The binder covered a largely helical surface of a STAS domain-containing protein from Psychromonas. Small and hydrophobic side chains made up much of this patch, with polar groups among and around them.

Target sequence: MSNDLLLSLDLLLANLSEQTYPAIETYQAVNNVDLSQITKIDSAGVAYLVQIKTKYPALKLINASDKLRILAELYGVENLFEK

Starting design, a 77-residue minibinder: SRFRIRVSAKTREVLDKLFLKMYRKVQKIGANMTEVKFFKKNGLWNVVADIEDKKGKVTEKQIKEIEKELQEEAKNN

The binder's first helix lay across the target's Ser43, Ala44, Val46, Ala47, Val50 and Gln51 and reached its Tyr75, Gly76 and Val77. The binder's second strand met the target's Gln51, Thr54 and Lys55. All structures and outcomes here came from computed predictions, and no affinity was measured. Each design was made from, and compared with, the current lead, meaning the best design so far.

## Design 1: Thr34Tyr

Thr34Tyr was expected to make little difference. Thr34, on the second strand, only grazed the target's Thr54, and the larger tyrosine did no more than brush that residue and the neighboring Lys55. Elsewhere, the binder's Arg12 and Val36 gained contact with target Leu13 and Gln51 respectively, while its Leu20 lost contact with target Ser43. The starting design remained the current lead.

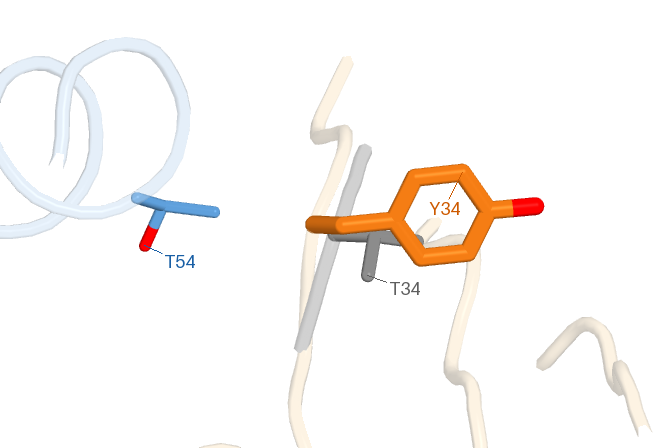
Thr34Tyr beside target Thr54, with the old side chain in gray, the new one in orange and the target in blue. Only one of the repeated predictions is pictured each time, with dashes for its possible hydrogen bonds; a bond that most other predictions lack is treated as absent in the text.

## Design 2: Arg24Lys

Arg24Lys was expected neither to help nor to hurt, and it was not kept. Both side chains rested against the target's loop residue Gly76, and the binder's Arg12 again picked up target Leu13. Exchanging one long, positively charged residue for another probably left the local chemistry much as it was.

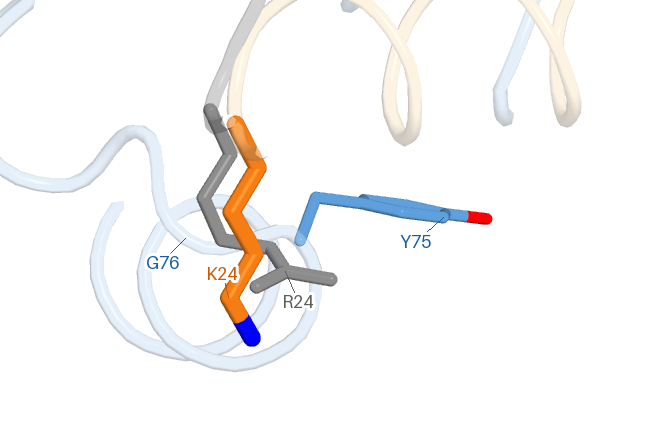
Arg24Lys near target Tyr75 and Gly76.

## Design 3: Asp16Trp

The substitution Asp16Trp was expected to hurt badly. Aspartate had sat on the first helix against the target's Ala44 and Ala47, but with tryptophan the binder could not be placed reliably. Two alanines might seem to invite a hydrophobic partner, yet the rigid double ring may have been too bulky for the space.

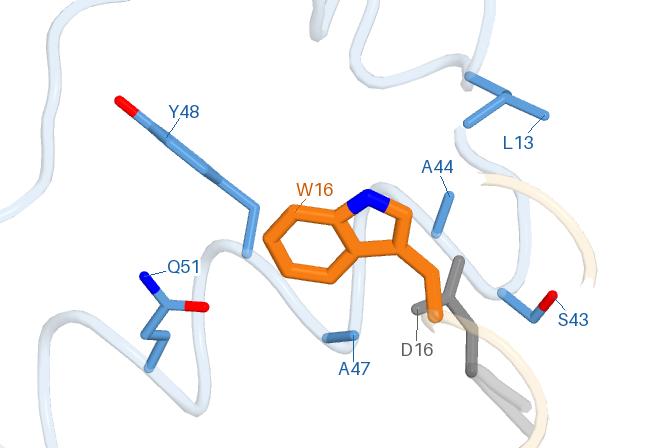
Asp16Trp among target Leu13, Ser43, Ala44, Ala47, Tyr48 and Gln51.

## Design 4: Lys17Leu

With Lys17Leu, predicted binding stayed about the same. Leucine kept the lysine's contact with target Ser43 and added target Tyr75, a reasonable partner for a nonpolar side chain. The binder's Arg12 and Glu13 also met target Leu13, while its Arg24 came away from target Gly76. The extra contacts brought no net advantage, and the current lead was unchanged.

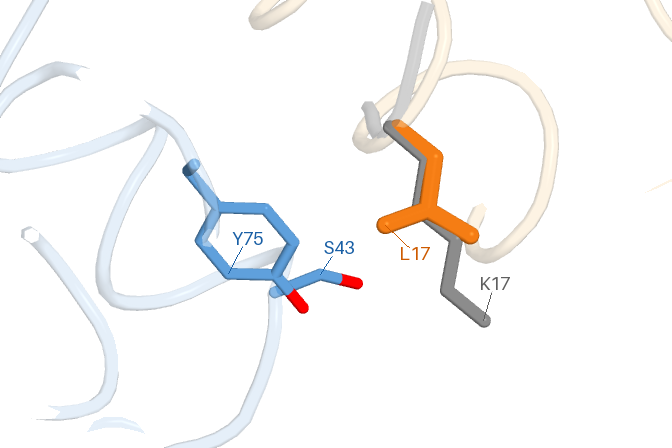
Lys17Leu next to target Ser43 and Tyr75.

## Design 5: Arg24Val

Arg24Val was expected to help, and this design became the current lead. Valine lay against target Gly76 just as arginine had, so no new partner accounted for the gain. Glycine has no side chain and offers no opposite charge, and a compact, uncharged residue may have fitted against it at less cost than a flexible arginine or lysine.

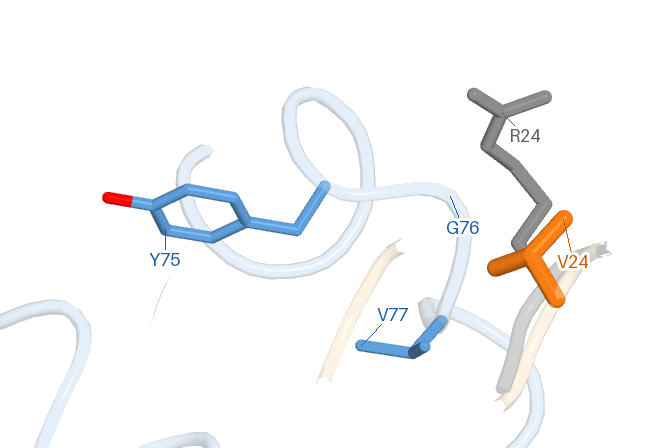
Arg24Val facing target Tyr75, Gly76 and Val77.

## Design 6: Arg12Ile

Arg12Ile was expected to hurt severely. In the current lead, Arg12 leaned on the target's Leu13, whereas the variant gave no trustworthy binding arrangement. Isoleucine would seem a natural match for leucine, but it may have lacked arginine's reach, or the charge may have mattered within the binder's own helix.

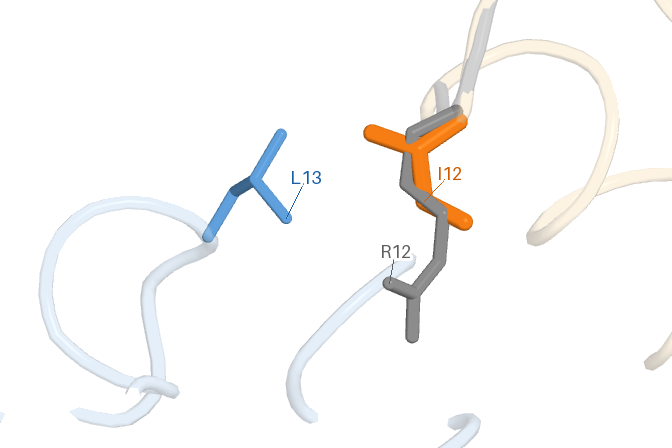
Arg12Ile near target Leu13, with the variant overlaid on the current lead's pose.

## Design 7: Lys17Leu, Val24Glu, Met33Asn, Phe38Gln

Together, Lys17Leu, Val24Glu, Met33Asn and Phe38Gln were expected to hurt. Leu17 again added target Tyr75, and Glu24 stayed against target Gly76. On the strand, Asn33 scarcely reached target Thr54, where methionine had fitted closely, and Gln38 replaced phenylalanine's packing against target Gln51 with a hydrogen bond. Making three nonpolar positions polar plausibly cost more than that bond returned, although no single substitution could be blamed.

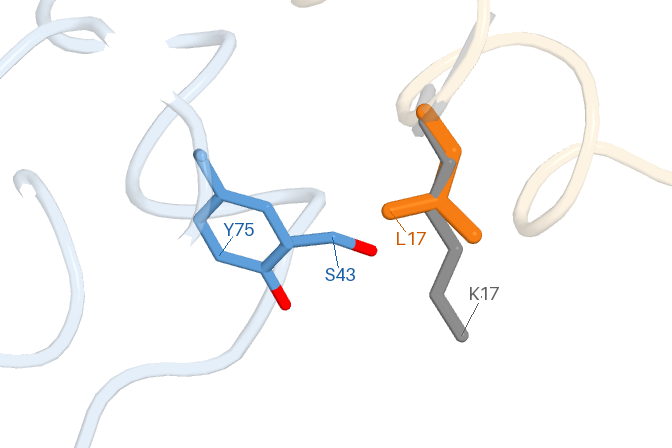
Lys17Leu, one of this design's substitutions, with target Ser43 and Tyr75.

## Design 8: Met33His

On its own, Met33His was expected to hurt. Methionine's close contact with target Thr54 dwindled to a glancing one. A flexible, nonpolar chain can mold itself around a threonine methyl group, which the more polar histidine ring probably did less well.

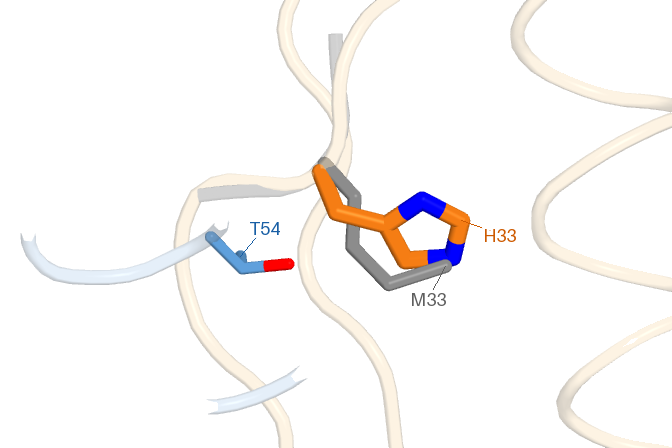
Met33His beside target Thr54.

## Design 9: Lys40Phe

Lys40Phe was expected to help, and it joined Val24 in the current lead. Neither lysine nor phenylalanine at this second-strand position made lasting contact with the target, so the contacts did not explain the result. Phenylalanine is well suited to strands and might have steadied the binder's own fold.

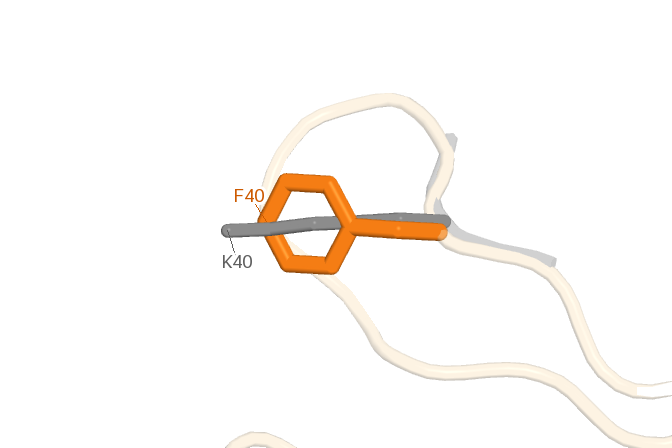
Lys40Phe, with no target residue near enough to be drawn.

## Design 10: Arg12His, Glu13Ile, Phe19Val, Met33Val

The combination of Arg12His, Glu13Ile, Phe19Val and Met33Val was expected to hurt greatly. In the current lead, Phe19 covered the target's Ala47, Val50 and Gln51, Arg12 and Met33 rested on target Leu13 and Thr54 respectively, and Glu13 skimmed target Ser43. No dependable complex emerged for the variant. Shortening three packing side chains may have removed too much interface, but their separate effects were unknown.

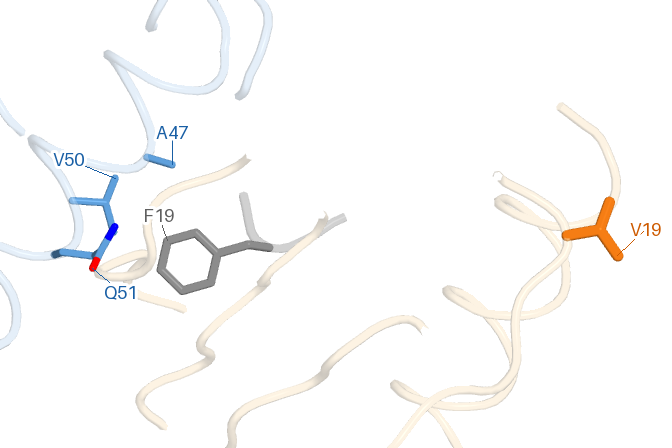
Phe19Val, superimposed on the current lead's pose, with target Ala47, Val50 and Gln51.

## Design 11: Val24Arg

Val24Arg, which restored the starting residue, was expected to hurt a great deal. Arginine still lay against target Gly76, so the contacts alone could not account for the drop. The reversal nevertheless supported the lesson of design 5: the predictions preferred the small, uncharged valine whether or not the binder carried Phe40.

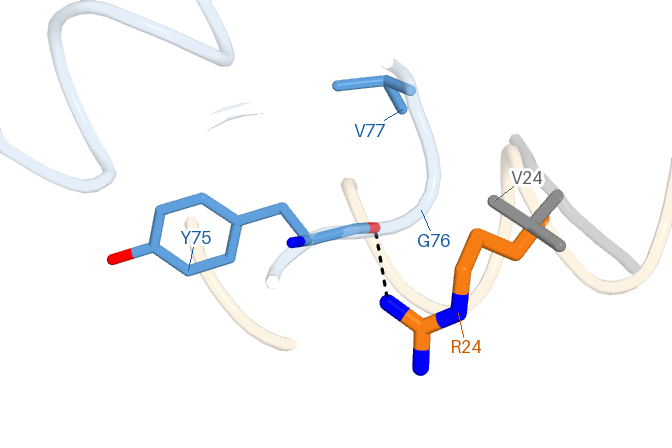
Val24Arg alongside target Tyr75, Gly76 and Val77.

## Design 12: Leu20Met, Gln27Thr, Thr34Gln, Glu35Gln

Introducing Leu20Met, Gln27Thr, Thr34Gln and Glu35Gln was expected to hurt badly, and the binder's placement became uncertain. Leu20 had nestled among the target's Val46, Ala47, Val50 and Tyr75, and Glu35 had formed a salt bridge with target Lys55. Gln27 and Thr34 had only marginal contacts, with target Asn79 and Thr54 respectively. Disturbed central packing and the removal of a paired charge were both plausible causes, though neither was tested alone.

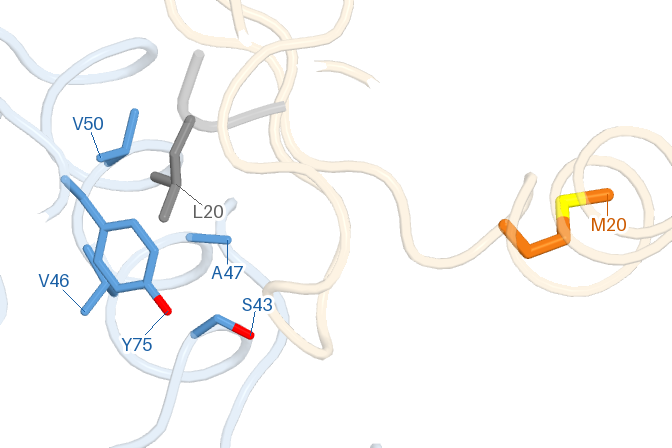
Leu20Met, laid onto the current lead's pose, among target Ser43, Val46, Ala47, Val50 and Tyr75.

## Design 13: Arg12Trp, Glu13Gln, Met33Asn, Thr34Gln

Arg12Trp, Glu13Gln, Met33Asn and Thr34Gln were jointly expected to hurt severely. They replaced the residues lying against target Leu13 and Thr54, along with two that hardly met the target, and left no reliable model of the complex. The result echoed the single substitutions at binder positions 12 and 33 without showing which mattered here.

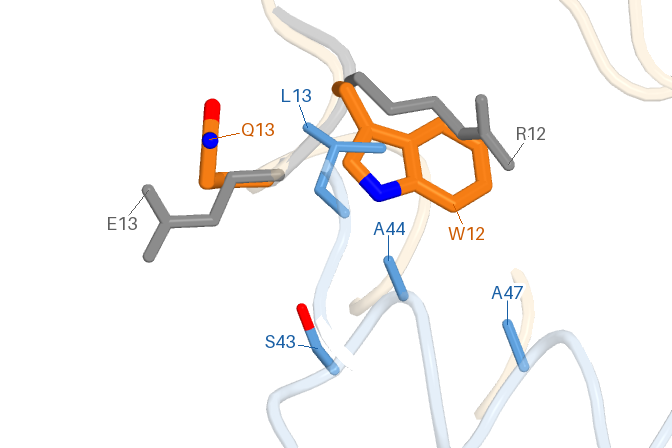
Arg12Trp and Glu13Gln, overlaid on the current lead's pose, near target Leu13, Ser43, Ala44 and Ala47.

## Design 14: Gln27Arg

Gln27Arg was expected to hurt. Glutamine and arginine each made only faint contact with the target's Asn79, leaving the reason unclear. A long, charged side chain may simply have been a burden where it found no firm partner.

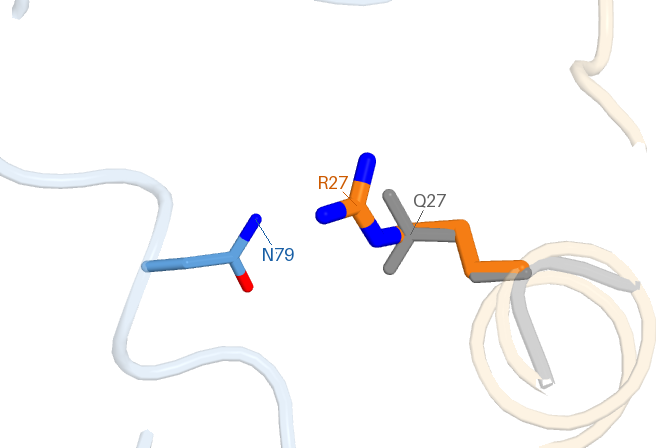
Gln27Arg close to target Asn79.

## Design 15: Asp16Tyr

No real change was expected from Asp16Tyr, and the current lead stood. Tyrosine retained the aspartate's contacts with target Ala44 and Ala47 and added target Ser43. Its single ring apparently fitted where tryptophan's double ring had not, although the two were tried in different leads.

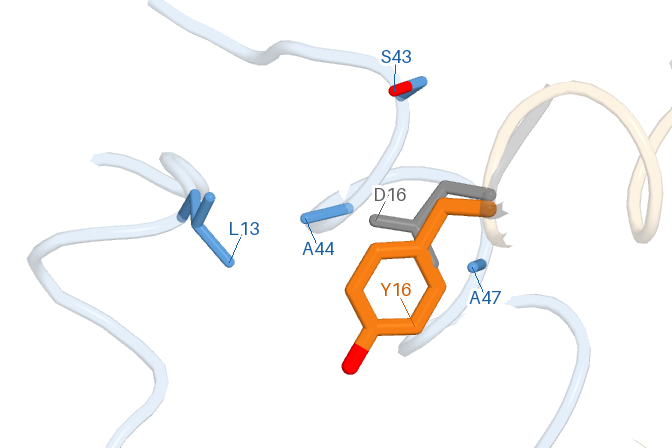
Asp16Tyr with target Leu13, Ser43, Ala44 and Ala47.

## Design 16: Asp16Tyr, Met33Phe, Lys41Glu, Gln71Arg

As a group, Asp16Tyr, Met33Phe, Lys41Glu and Gln71Arg were expected to help, and all four were carried into the current lead. Tyr16 reached target Leu13 and Ser43 as well as the two alanines, while Phe33 kept target Thr54 and added target Val50. Positions 41 and 71, on the binder's second strand and second helix, had no persistent target contact before or after.

Neighboring contacts shifted too. The binder's Phe38 gained target Ala47, while its Lys17, Phe19 and Leu20 lost their packing against target Ser43, Gln51 and Ala47 respectively. The two new rings may have covered the hydrophobic surface more fully, but Asp16Tyr alone had been neutral, and the credit belonged to the set.

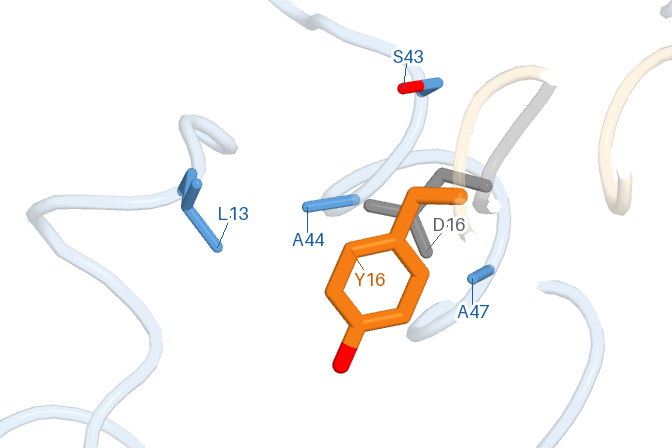
Asp16Tyr, one of this design's substitutions, amid target Leu13, Ser43, Ala44 and Ala47.

## Design 17: Leu20Tyr

The substitution Leu20Tyr was expected to hurt. Tyrosine met the same target residues as leucine, namely Ser43, Val46 and Tyr75. Its extra bulk and hydroxyl group thus won no new partner and may have fitted less comfortably in the middle of the interface.

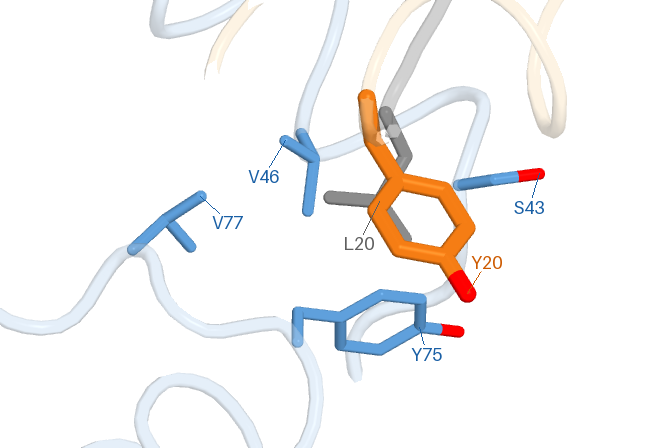
Leu20Tyr among target Ser43, Val46, Tyr75 and Val77.

## Design 18: Lys17Tyr

Lys17Tyr was expected to hurt greatly. Lys17 had been linked to target Ser43 by a backbone hydrogen bond, and the variant could not be positioned with confidence. Since leucine had been tolerated here in the starting design, the ring's bulk seemed a likelier cause than the loss of charge.

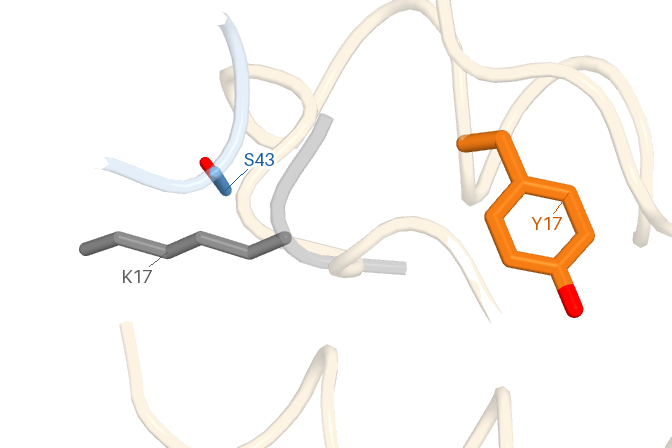
Lys17Tyr beside target Ser43, with the variant superimposed on the current lead's pose.

## The final design and the target's preferences

Design 16 was the best overall, with a confidently modelled interface and far better predicted binding than the start. It carried Asp16Tyr, Arg24Val, Met33Phe, Lys40Phe, Lys41Glu and Gln71Arg.

Final sequence: SRFRIRVSAKTREVLYKLFLKMYVKVQKIGANFTEVKFFFENGLWNVVADIEDKKGKVTEKQIKEIEKELREEAKNN

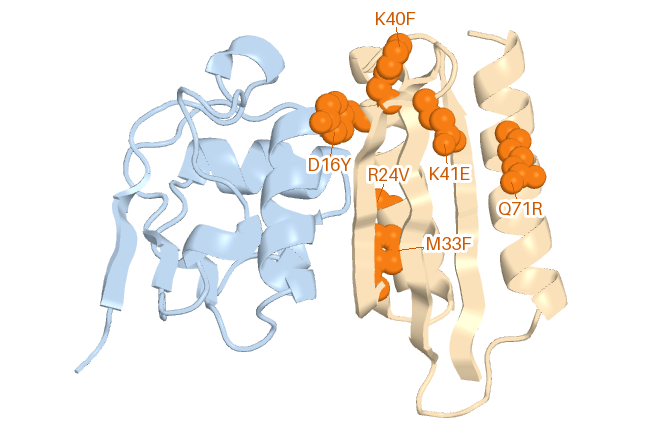
The whole final complex, with the target in pale blue, the binder in pale orange and the side chains that differ from the start as orange spheres.

The predictions favored a mostly hydrophobic face built from one helix and one strand. On the binder's helix, Tyr16 covered target Leu13, Ser43, Ala44 and Ala47, and Phe19 lay on target Ala47 and Val50. Leu20 met target Ser43, Val46 and Tyr75, while Tyr23, which was never varied, met target Val50, Val77 and Leu80. On the strand, Phe33, Val36 and Phe38 together spanned target Ala47, Val50, Gln51 and Thr54.

Side-chain size appeared to matter as much as hydrophobicity. The favored binder had a compact valine at 24 opposite target Gly76, leucine at 20, and a sizeable nonpolar residue, methionine or phenylalanine, at 33. It kept Arg12 and Gln27, gained from Phe40 without a direct contact, and accepted Tyr16, which was part of a gain only in combination. The predictions argued against tryptophan at 16, tyrosine at 17 or 20, isoleucine at 12, arginine at 24 or 27, and polar replacements at 33.